# Side-chain swaps in a nanobody against 7,8-dihydroneopterin aldolase

Target, a bacterial 7,8-dihydroneopterin aldolase: MNTLRLKNMKIFAYHGVNNYEKKFGAEFQIDLEITYDNNKSFISDKLKDVINYEEVYVDVEYCVKENKYNLIEALAEEILNFIMLKYTVVETSVVRVRKPFAPIKGIFDNIEFEIAKKRSDYE

Starting nanobody (both chains numbered sequentially): QVQLVETGGGLVQTGGSLRLSCKASGRTDSIYDMGWFRQAPGKERDFVAKIRWFGDRTTYADSVKGRFTISRDNASNMVYLLMNNLKPEDTAVYYCAAKISGSSSDDDSGAYDYWGQGTQVTVSS

Predicted starting complex, target first:
């Protein structure tokens, strides 16, 4: 079982329920962790033998930028479902979406939502 | 390169139903969204519905909400448009389209990269 992590993808987008969030946007931070088995040797040193993390990044960026969501939970689920449906070799996936400077009174760095699913959730 | 072939058009009475099918082939793993558009004679091509190829997210034009349902089957590389309660104003050539690149507009036909040949739907009074 191998793990690939795309850590802290910073993607500017216009998610949120408040008008200022929809108008001005924010830099959202996204983690993706996927697990998979690969029967091919990594010693071959060939891109075709591994999950292409550049393609994965572009897919995540599309999901984040394509439409506006009110809730980071919905954004996270969209990303997770896209990855699990496109990359059928993936056994488990975890998505974290962080919303910087949430519009609430308090002292913290950000709000983060995490969603995780496994292959069996898609059968 | 993606190829798209539509089937299922035909003549139907007002209030009737049709199901359109679109078979995708080629590099289907590069598809982000699949859409249906329609074009009546002398008019521009109008958005009907779209679905995330790898997901469940759907969007419908206001004129078809509640009557049309878009769905997909990745195992067969198919997209369907179930059209219920058809009206004469639904008469058009219906096109399947695939989007493989990012766009600022989901409803713009110019944002779609590959197109089928179209299938005629005629709704009689």
């Amino acid at each position: 079982m191998n793990t690939l992590r795309l850590k802290n993808m910073k993607i500017f987008a216009y998610h949120g329920v408040n008008n200022y969030e929809k108008k001005f946007g924010a830099e959202f931070q996204i983690d993706l962790e996927i697990t998979y088995d690969n029967n091919k040797s990594f010693i071959s040193d060939k891109l075709k033998d591994v999950i292409n993390y550049e393609e994965v990044y572009v897919d995540v960026e599309y999901c984040v930028k394509e439409n506006k969501y009110n809730l980071i939970e919905a954004l996270a689920e969209e990303i997770l479902n896209f990855i699990m449906l496109k990359y059928t070799v993936v056994e488990t996936s975890v998505v974290r979406v962080r919303k910087p400077f949430a519009p609430i009174k308090g002292i913290f760095d950000n709000i983060e939502f995490e969603i995780a699913k496994k292959r069996s959730d898609y059968e | 390169q993606v190829q798209l072939v539509e089937t299922g058009g035909g003549l139907v009475q007002t209030g009737g139903s049709l199901r359109l099918s679109c078979k995708a082939s080629g590099r289907t793993d590069s598809i982000y969204d699949m859409g249906w558009f329609r074009q009546a004679p002398g008019k521009e091509r109008d958005f009907v519905a779209k679905i995330r190829w790898f997901g469940d997210r759907t969007t419908y034009a206001d004129s078809v909400k509640g009557r049309f349902t878009i769905s997909r089957d990745n195992a067969s590389n198919m997209v369907y448009l179930l059209m219920n309660n058809l009206k004469p104003e639904d008469t058009a050539v219906y096109y399947c389209a695939a989007k493989i690149s990012g766009s600022s507009s989901d409803d713009d036909s110019g944002a779609y990269d590959y197109w089928g040949q179209g299938t005629q739907v005629t709704v009689s009074s």

All structures and binding effects here were predicted by computation, not measured.

## 1. Arg52Lys

All told, the Arg52Lys variant was predicted to bind the target more weakly. In the binder's CDR2, Arg52 had rested against target Tyr62 and Phe82 and formed a salt bridge with Glu78. Lysine offered only a hydrogen bond to Tyr62, and binder Tyr32 and Arg57 also lost some packing. Positive charge alone seemed insufficient, perhaps because arginine's flat guanidinium group can lie against rings while pairing with an acid. The starting design remained the running best.

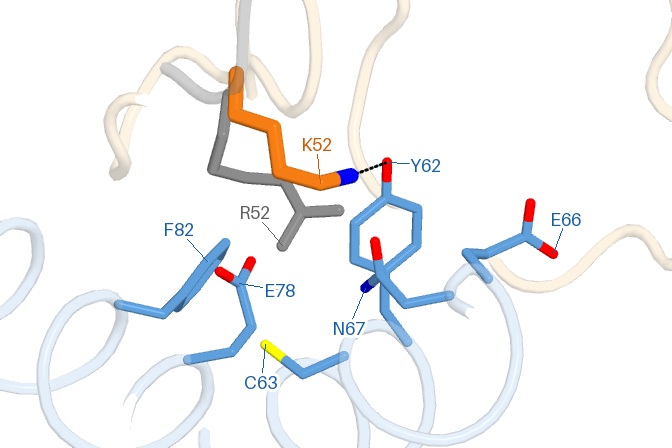
Arg52Lys near target Tyr62, Glu78 and Phe82, with the old side chain gray, the new one orange and target residues blue. The close-ups each come from a single predicted structure, whose polar contacts are dashed; the text counts only contacts that most of the models share.

## 2. Phe54Leu

Against the running best, Phe54Leu was predicted to lose heavily on affinity. Binder Phe54, in CDR2, had nestled against Phe82, Leu85 and Lys86 on a target helix. With leucine, no reliable binding arrangement emerged. Since leucine is also hydrophobic, the patch probably needed the size or flat face of the ring.

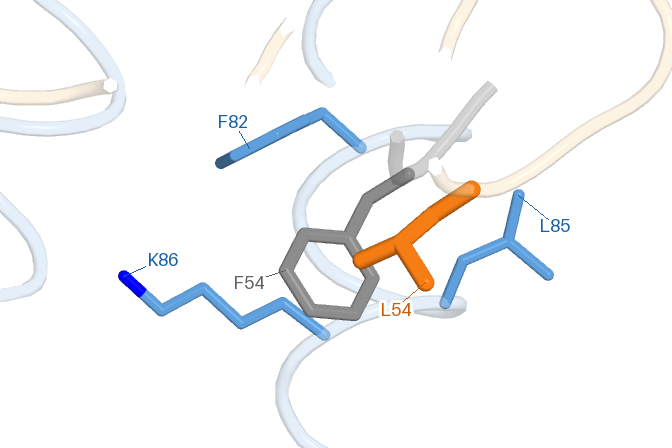
Phe54Leu beside target Phe82, Leu85 and Lys86.

## 3. Asp33His+Asp106Asn

When Asp33His+Asp106Asn was applied, binding was expected to weaken sharply. In CDR1, histidine preserved Asp33's hydrogen bond to target Tyr62 and added packing against it. In CDR3, asparagine removed a negative charge near target Glu66 but found no lasting partner. Binder Arg57 also slipped off target Asn67. These mostly benign changes did not explain so large a drop, and neither swap could be blamed individually.

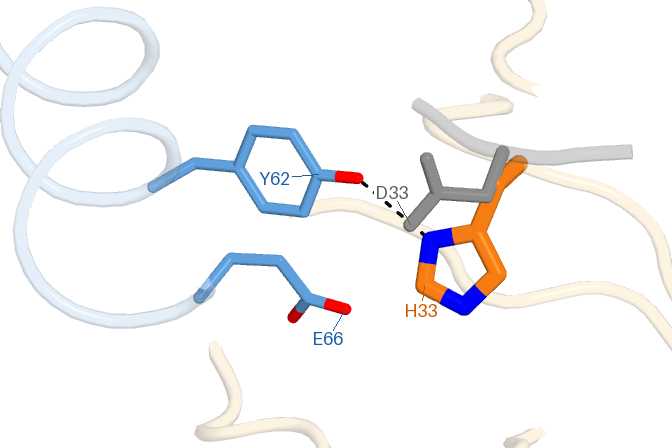
Asp33His with target Tyr62 and Glu66.

## 4. Lys50Ser

The prediction for Lys50Ser was impaired binding to the target. Binder Lys50, in CDR2, had only grazed target Asn67, and serine made no consistent contact. Elsewhere, binder Tyr32 stopped packing against target Asp59, and binder Arg57 against Asn67. The lysine may have steadied its neighbours or supplied useful positive charge near target Glu66.

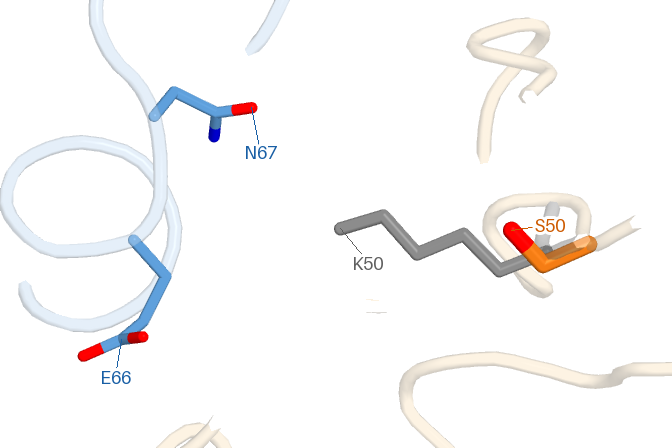
Lys50Ser near target Glu66 and Asn67.

## 5. Arg57Ala

Overall, the Arg57Ala variant was predicted to bind more strongly, and it became the running best. Binder Arg57, in CDR2, had lain against the target loop residues Asn67 and Tyr69, which alanine only brushed. Reduced contact did not itself explain the gain. Possibly the long, flexible arginine cost more to immobilize and strip of water than its packing repaid.

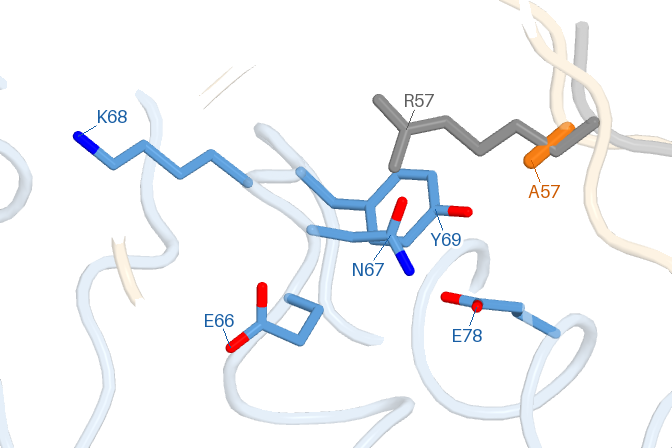
Arg57Ala with target Glu66, Asn67, Lys68, Tyr69 and Glu78.

## 6. Phe54Asn+Ser103Trp

Compared with the running best, Phe54Asn+Ser103Trp fell far behind on predicted affinity. Binder Phe54 had covered target Phe82, Leu85 and Lys86, while the backbone of Ser103 in CDR3 had hydrogen-bonded to target Glu66. The variant could not be placed on the target with confidence. Given candidate 2, losing the ring was a plausible cause, though the bulky tryptophan may have contributed.

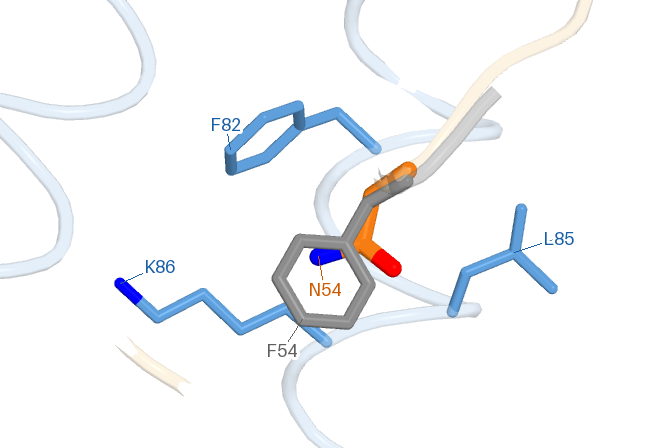
Phe54Asn, with the variant laid onto the earlier design's pose, beside target Phe82, Leu85 and Lys86.

## 7. Asp29Ser

With Asp29Ser applied, binding was expected to persist essentially unchanged. This CDR1 residue hydrogen-bonded to target Lys86 through its backbone, and serine did the same. A main-chain bond need not depend on the side chain, which probably explained the tolerance. The swap was not carried forward.

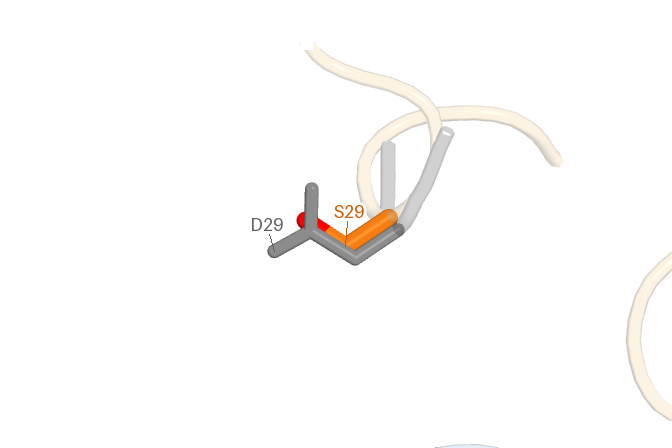
Asp29Ser, with no target residue close enough to be drawn.

## 8. Asp33Thr+Gly55Ser

The model indicated severely impaired binding for Asp33Thr+Gly55Ser. In the running best, binder Asp33 both hydrogen-bonded to and leaned on target Tyr62, while Gly55 in CDR2 lightly touched target Leu85. The candidate yielded no trustworthy pose. Threonine may have failed to engage Tyr62, or serine may have distorted the loop beside binder Phe54, since glycine permits unusual backbone angles.

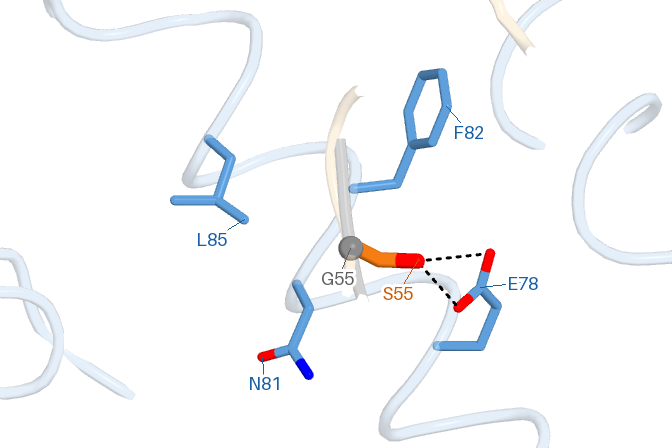
Gly55Ser near target Glu78, Asn81, Phe82 and Leu85.

## 9. Ser103Asp+Ser105Tyr

On balance, the Ser103Asp+Ser105Tyr variant was predicted to bind no differently. In CDR3, Ser105 had lacked a stable partner, whereas tyrosine packed against target Tyr62, Lys65 and Glu66. Binder Lys50 gained a salt bridge to Glu66, and binder Lys99 a hydrogen bond to Tyr62.

However, the backbone bond from binder position 103 to target Glu66 disappeared, as did that from binder Asp29 to target Lys86, and binder Asp33 now sat near the like-charged Glu66. Gains and losses apparently cancelled, and neither swap was kept.

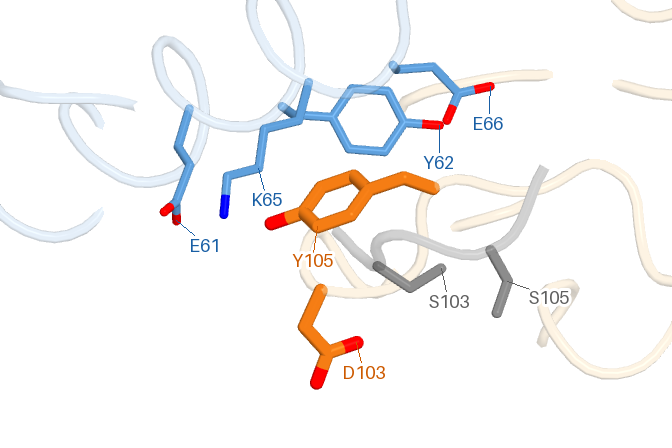
Ser103Asp+Ser105Tyr, with the old binder laid onto the new pose, near target Glu61, Tyr62, Lys65 and Glu66.

## 10. Ser105Tyr+Asp106Gly

Against the running best, Ser105Tyr+Asp106Gly won on predicted affinity, and both swaps were carried forward. Binder Tyr105 again settled against target Tyr62, Lys65 and Glu66. Asp106 had held no persistent contact, but glycine hydrogen-bonded to Glu66 through its backbone. Binder Lys50 formed a salt bridge with Glu66, and binder Arg52 a hydrogen bond to target Asn67.

As before, binder Asp29 lost its bond to target Lys86, and binder Asp33 approached Glu66. Removing an acidic side chain may have let CDR3 close around Glu66, although neither swap was tested alone.

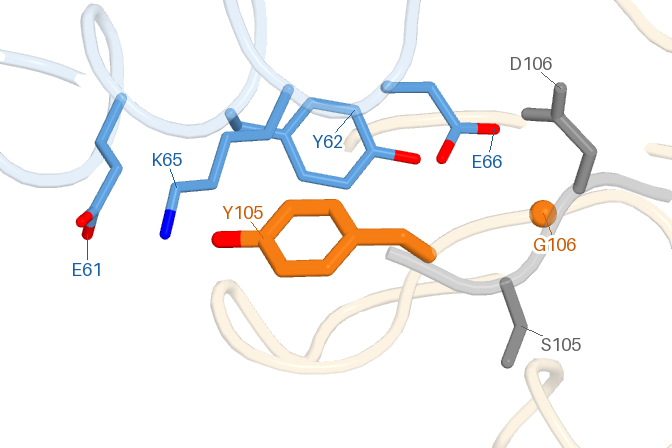
Ser105Tyr+Asp106Gly, with the old binder laid onto the new pose, near target Glu61, Tyr62, Lys65 and Glu66.

## 11. Arg52Asn+Gly106Arg

Once Arg52Asn+Gly106Arg was introduced, binding was expected to weaken greatly. Binder Arg52 had linked target Tyr62, Asn67, Glu78 and Phe82, and Gly106 had bonded to target Glu66. No dependable pose was found for the variant. Short, neutral asparagine could not have supplied the salt bridge to Glu78, and arginine may have crowded position 106, so either swap could have been responsible.

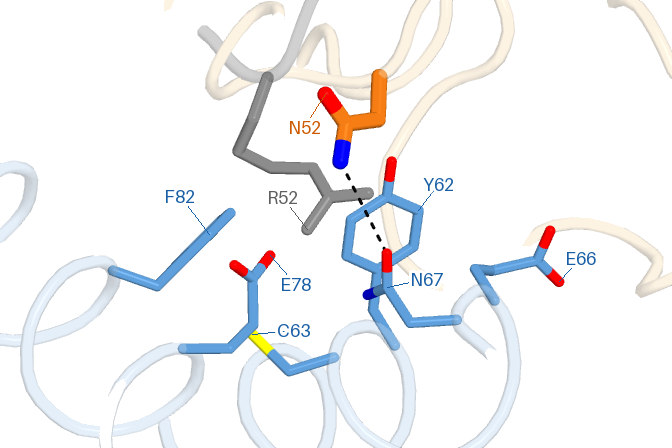
Arg52Asn among target Tyr62, Glu66, Asn67, Glu78 and Phe82.

## 12. Phe54Gln

For Phe54Gln, the computed result was strongly impaired binding. Glutamine still packed against target Leu85 but gave up the ring's contacts with Phe82 and Lys86. Binder Tyr32 shifted from target Asp59 toward Cys63, Glu66 and Asn67, and binder Asp33 lost its hydrogen bond to target Tyr62. Together with the leucine result, this suggested that Phe54 helped hold the wider interface in register.

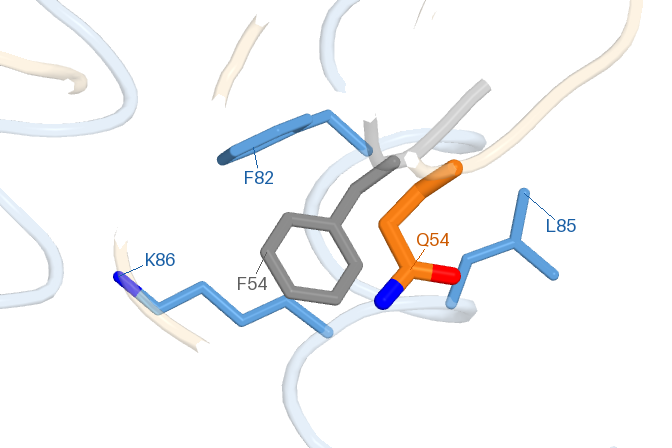
Phe54Gln beside target Phe82, Leu85 and Lys86.

## 13. Asp29Gln+Arg52Asn

All told, the Asp29Gln+Arg52Asn variant was predicted to bind far more weakly. Binder Asp29 had by now only skimmed target Lys86, whereas Arg52 had supplied ring packing, a hydrogen bond and the salt bridge to target Glu78. The variant's placement was again uncertain. Arg52Asn was the likelier cause, since position 29 had tolerated serine and even lysine had fallen short at position 52.

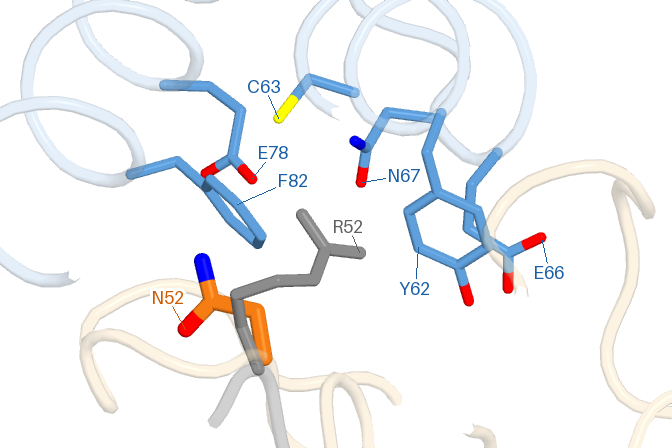
Arg52Asn, with the variant laid onto the earlier design's pose, among target Tyr62, Asn67, Glu78 and Phe82.

## 14. Tyr105Arg

Set against the running best, Tyr105Arg roughly tied on predicted affinity. Arginine retained the tyrosine's packing against target Lys65 and Glu66, lost that against Tyr62, and brought a positive charge close to Lys65. This binder position therefore seemed to accept a long side chain whether or not it was aromatic. Tyr105 stayed.

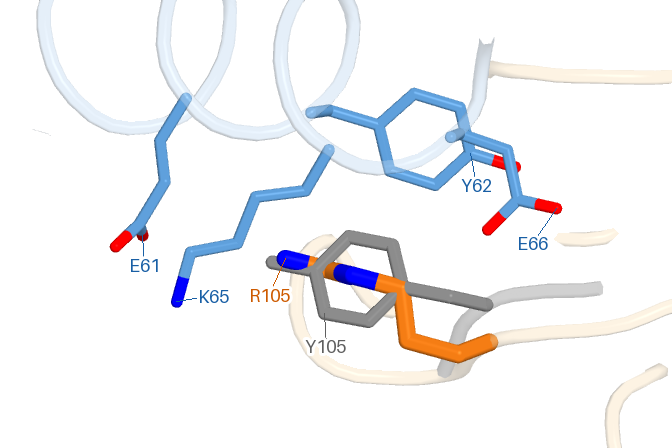
Tyr105Arg near target Glu61, Tyr62, Lys65 and Glu66.

## 15. Asp56Thr+Ser101Asn

When Asp56Thr+Ser101Asn was applied, binding was expected to strengthen, and this candidate became the running best. In CDR2, Asp56 had made no regular contact, and threonine just reached target Glu78. In CDR3, asparagine brushed target Tyr62 much as Ser101 had. Binder Lys50 added packing against target Glu66. Shedding a negative charge near Glu78 may have helped, but these small changes did not establish which swap mattered.

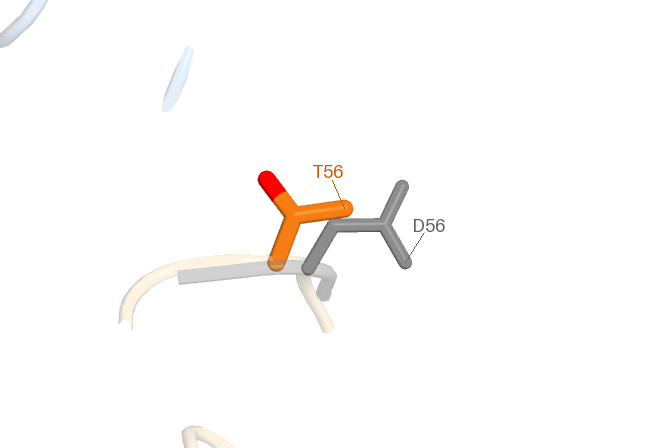
Asp56Thr, with no target residue near enough to be drawn.

## 16. Asp29Gly+Gly106Leu

The model pointed to impaired binding for Asp29Gly+Gly106Leu. Binder position 29 stayed in faint contact with target Lys86. At binder position 106, leucine lost glycine's backbone hydrogen bond to target Glu66 and merely grazed it. A side chain there may have hindered the backbone's close approach, though extra flexibility from Gly29 could not be excluded.

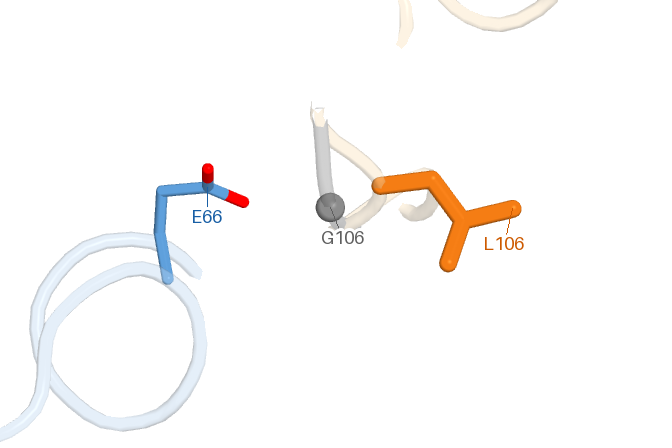
Gly106Leu beside target Glu66.

## 17. Thr56Leu+Gly106Phe

Taken together, Thr56Leu+Gly106Phe gave a variant predicted to bind much more weakly. Like threonine, binder Leu56 only skimmed target Glu78. Phe106 forfeited the backbone bond to target Glu66, while binder Lys50 lost its packing on Glu66 and binder Lys99 its hydrogen bond to target Tyr62. The pattern again suggested that bulk at position 106 disturbed the contacts around Glu66, although Leu56 may have shared the blame.

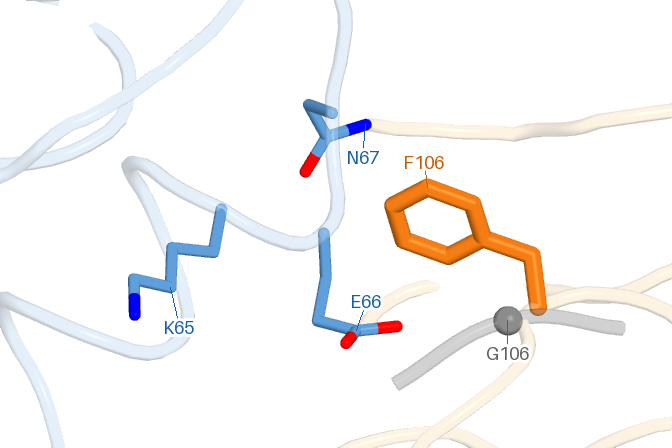
Gly106Phe near target Lys65, Glu66 and Asn67.

## 18. Lys50Glu

Relative to the running best, Lys50Glu lost by a wide margin on predicted affinity. Binder Lys50 had packed against target Glu66 and formed a salt bridge with it, whereas glutamate put one negative charge beside another. Binder Asp107 no longer sat near Glu66, but any relief was evidently insufficient. Along with the serine result, this argued for a positive charge at position 50.

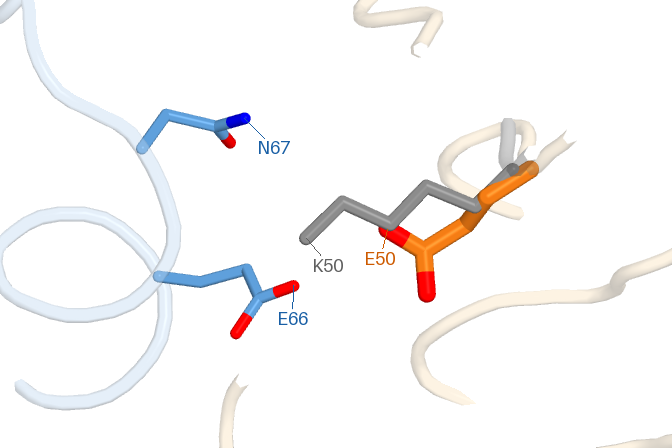
Lys50Glu near target Glu66 and Asn67.

## The best design and what the target wants

Candidate 15 was the best overall, carrying Asp56Thr+Arg57Ala+Ser101Asn+Ser105Tyr+Asp106Gly. It was predicted to bind far more strongly than the starting nanobody, with a confidently modelled interface.

Its sequence: QVQLVETGGGLVQTGGSLRLSCKASGRTDSIYDMGWFRQAPGKERDFVAKIRWFGTATTYADSVKGRFTISRDNASNMVYLLMNNLKPEDTAVYYCAAKINGSSYGDDSGAYDYWGQGTQVTVSS

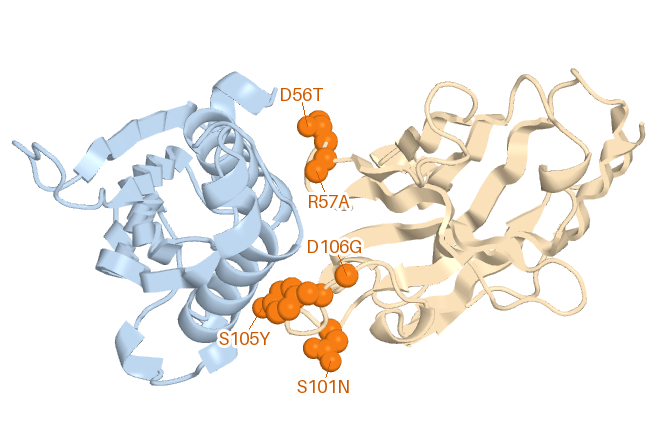
The whole final complex, with the target pale blue, the binder pale orange and the side chains that differ from the start as orange spheres.

The predictions favored two anchors in the binder's CDR2: the aromatic Phe54 against target Phe82, Leu85 and Lys86, and Arg52 lying on target Tyr62 and Phe82 while bonding to Asn67 and Glu78. In CDR1, Tyr32 engaged target Asp59, Tyr62 and Phe82, and Asp33 bonded to Tyr62. Binder Thr59 added a hydrogen bond to target Asn67.

Around target Glu66, they favored positive charge and a close backbone approach. Binder Lys50 and Lys99 supplied salt bridges, Gly106 a backbone hydrogen bond, and a large residue at 105, tyrosine or arginine, the packing. Binder Asp33 and Asp107 remained near Glu66, so some like-charge proximity was tolerated. Alanine was preferred to arginine at binder position 57, and neutral Thr56 was favored in combination with Asn101.

The predictions argued against replacing binder Phe54 or Arg52, even conservatively, and against removing or reversing the charge at position 50. Bulk at 106 and replacements of Asp33 also fared poorly, though these were only tested alongside other swaps.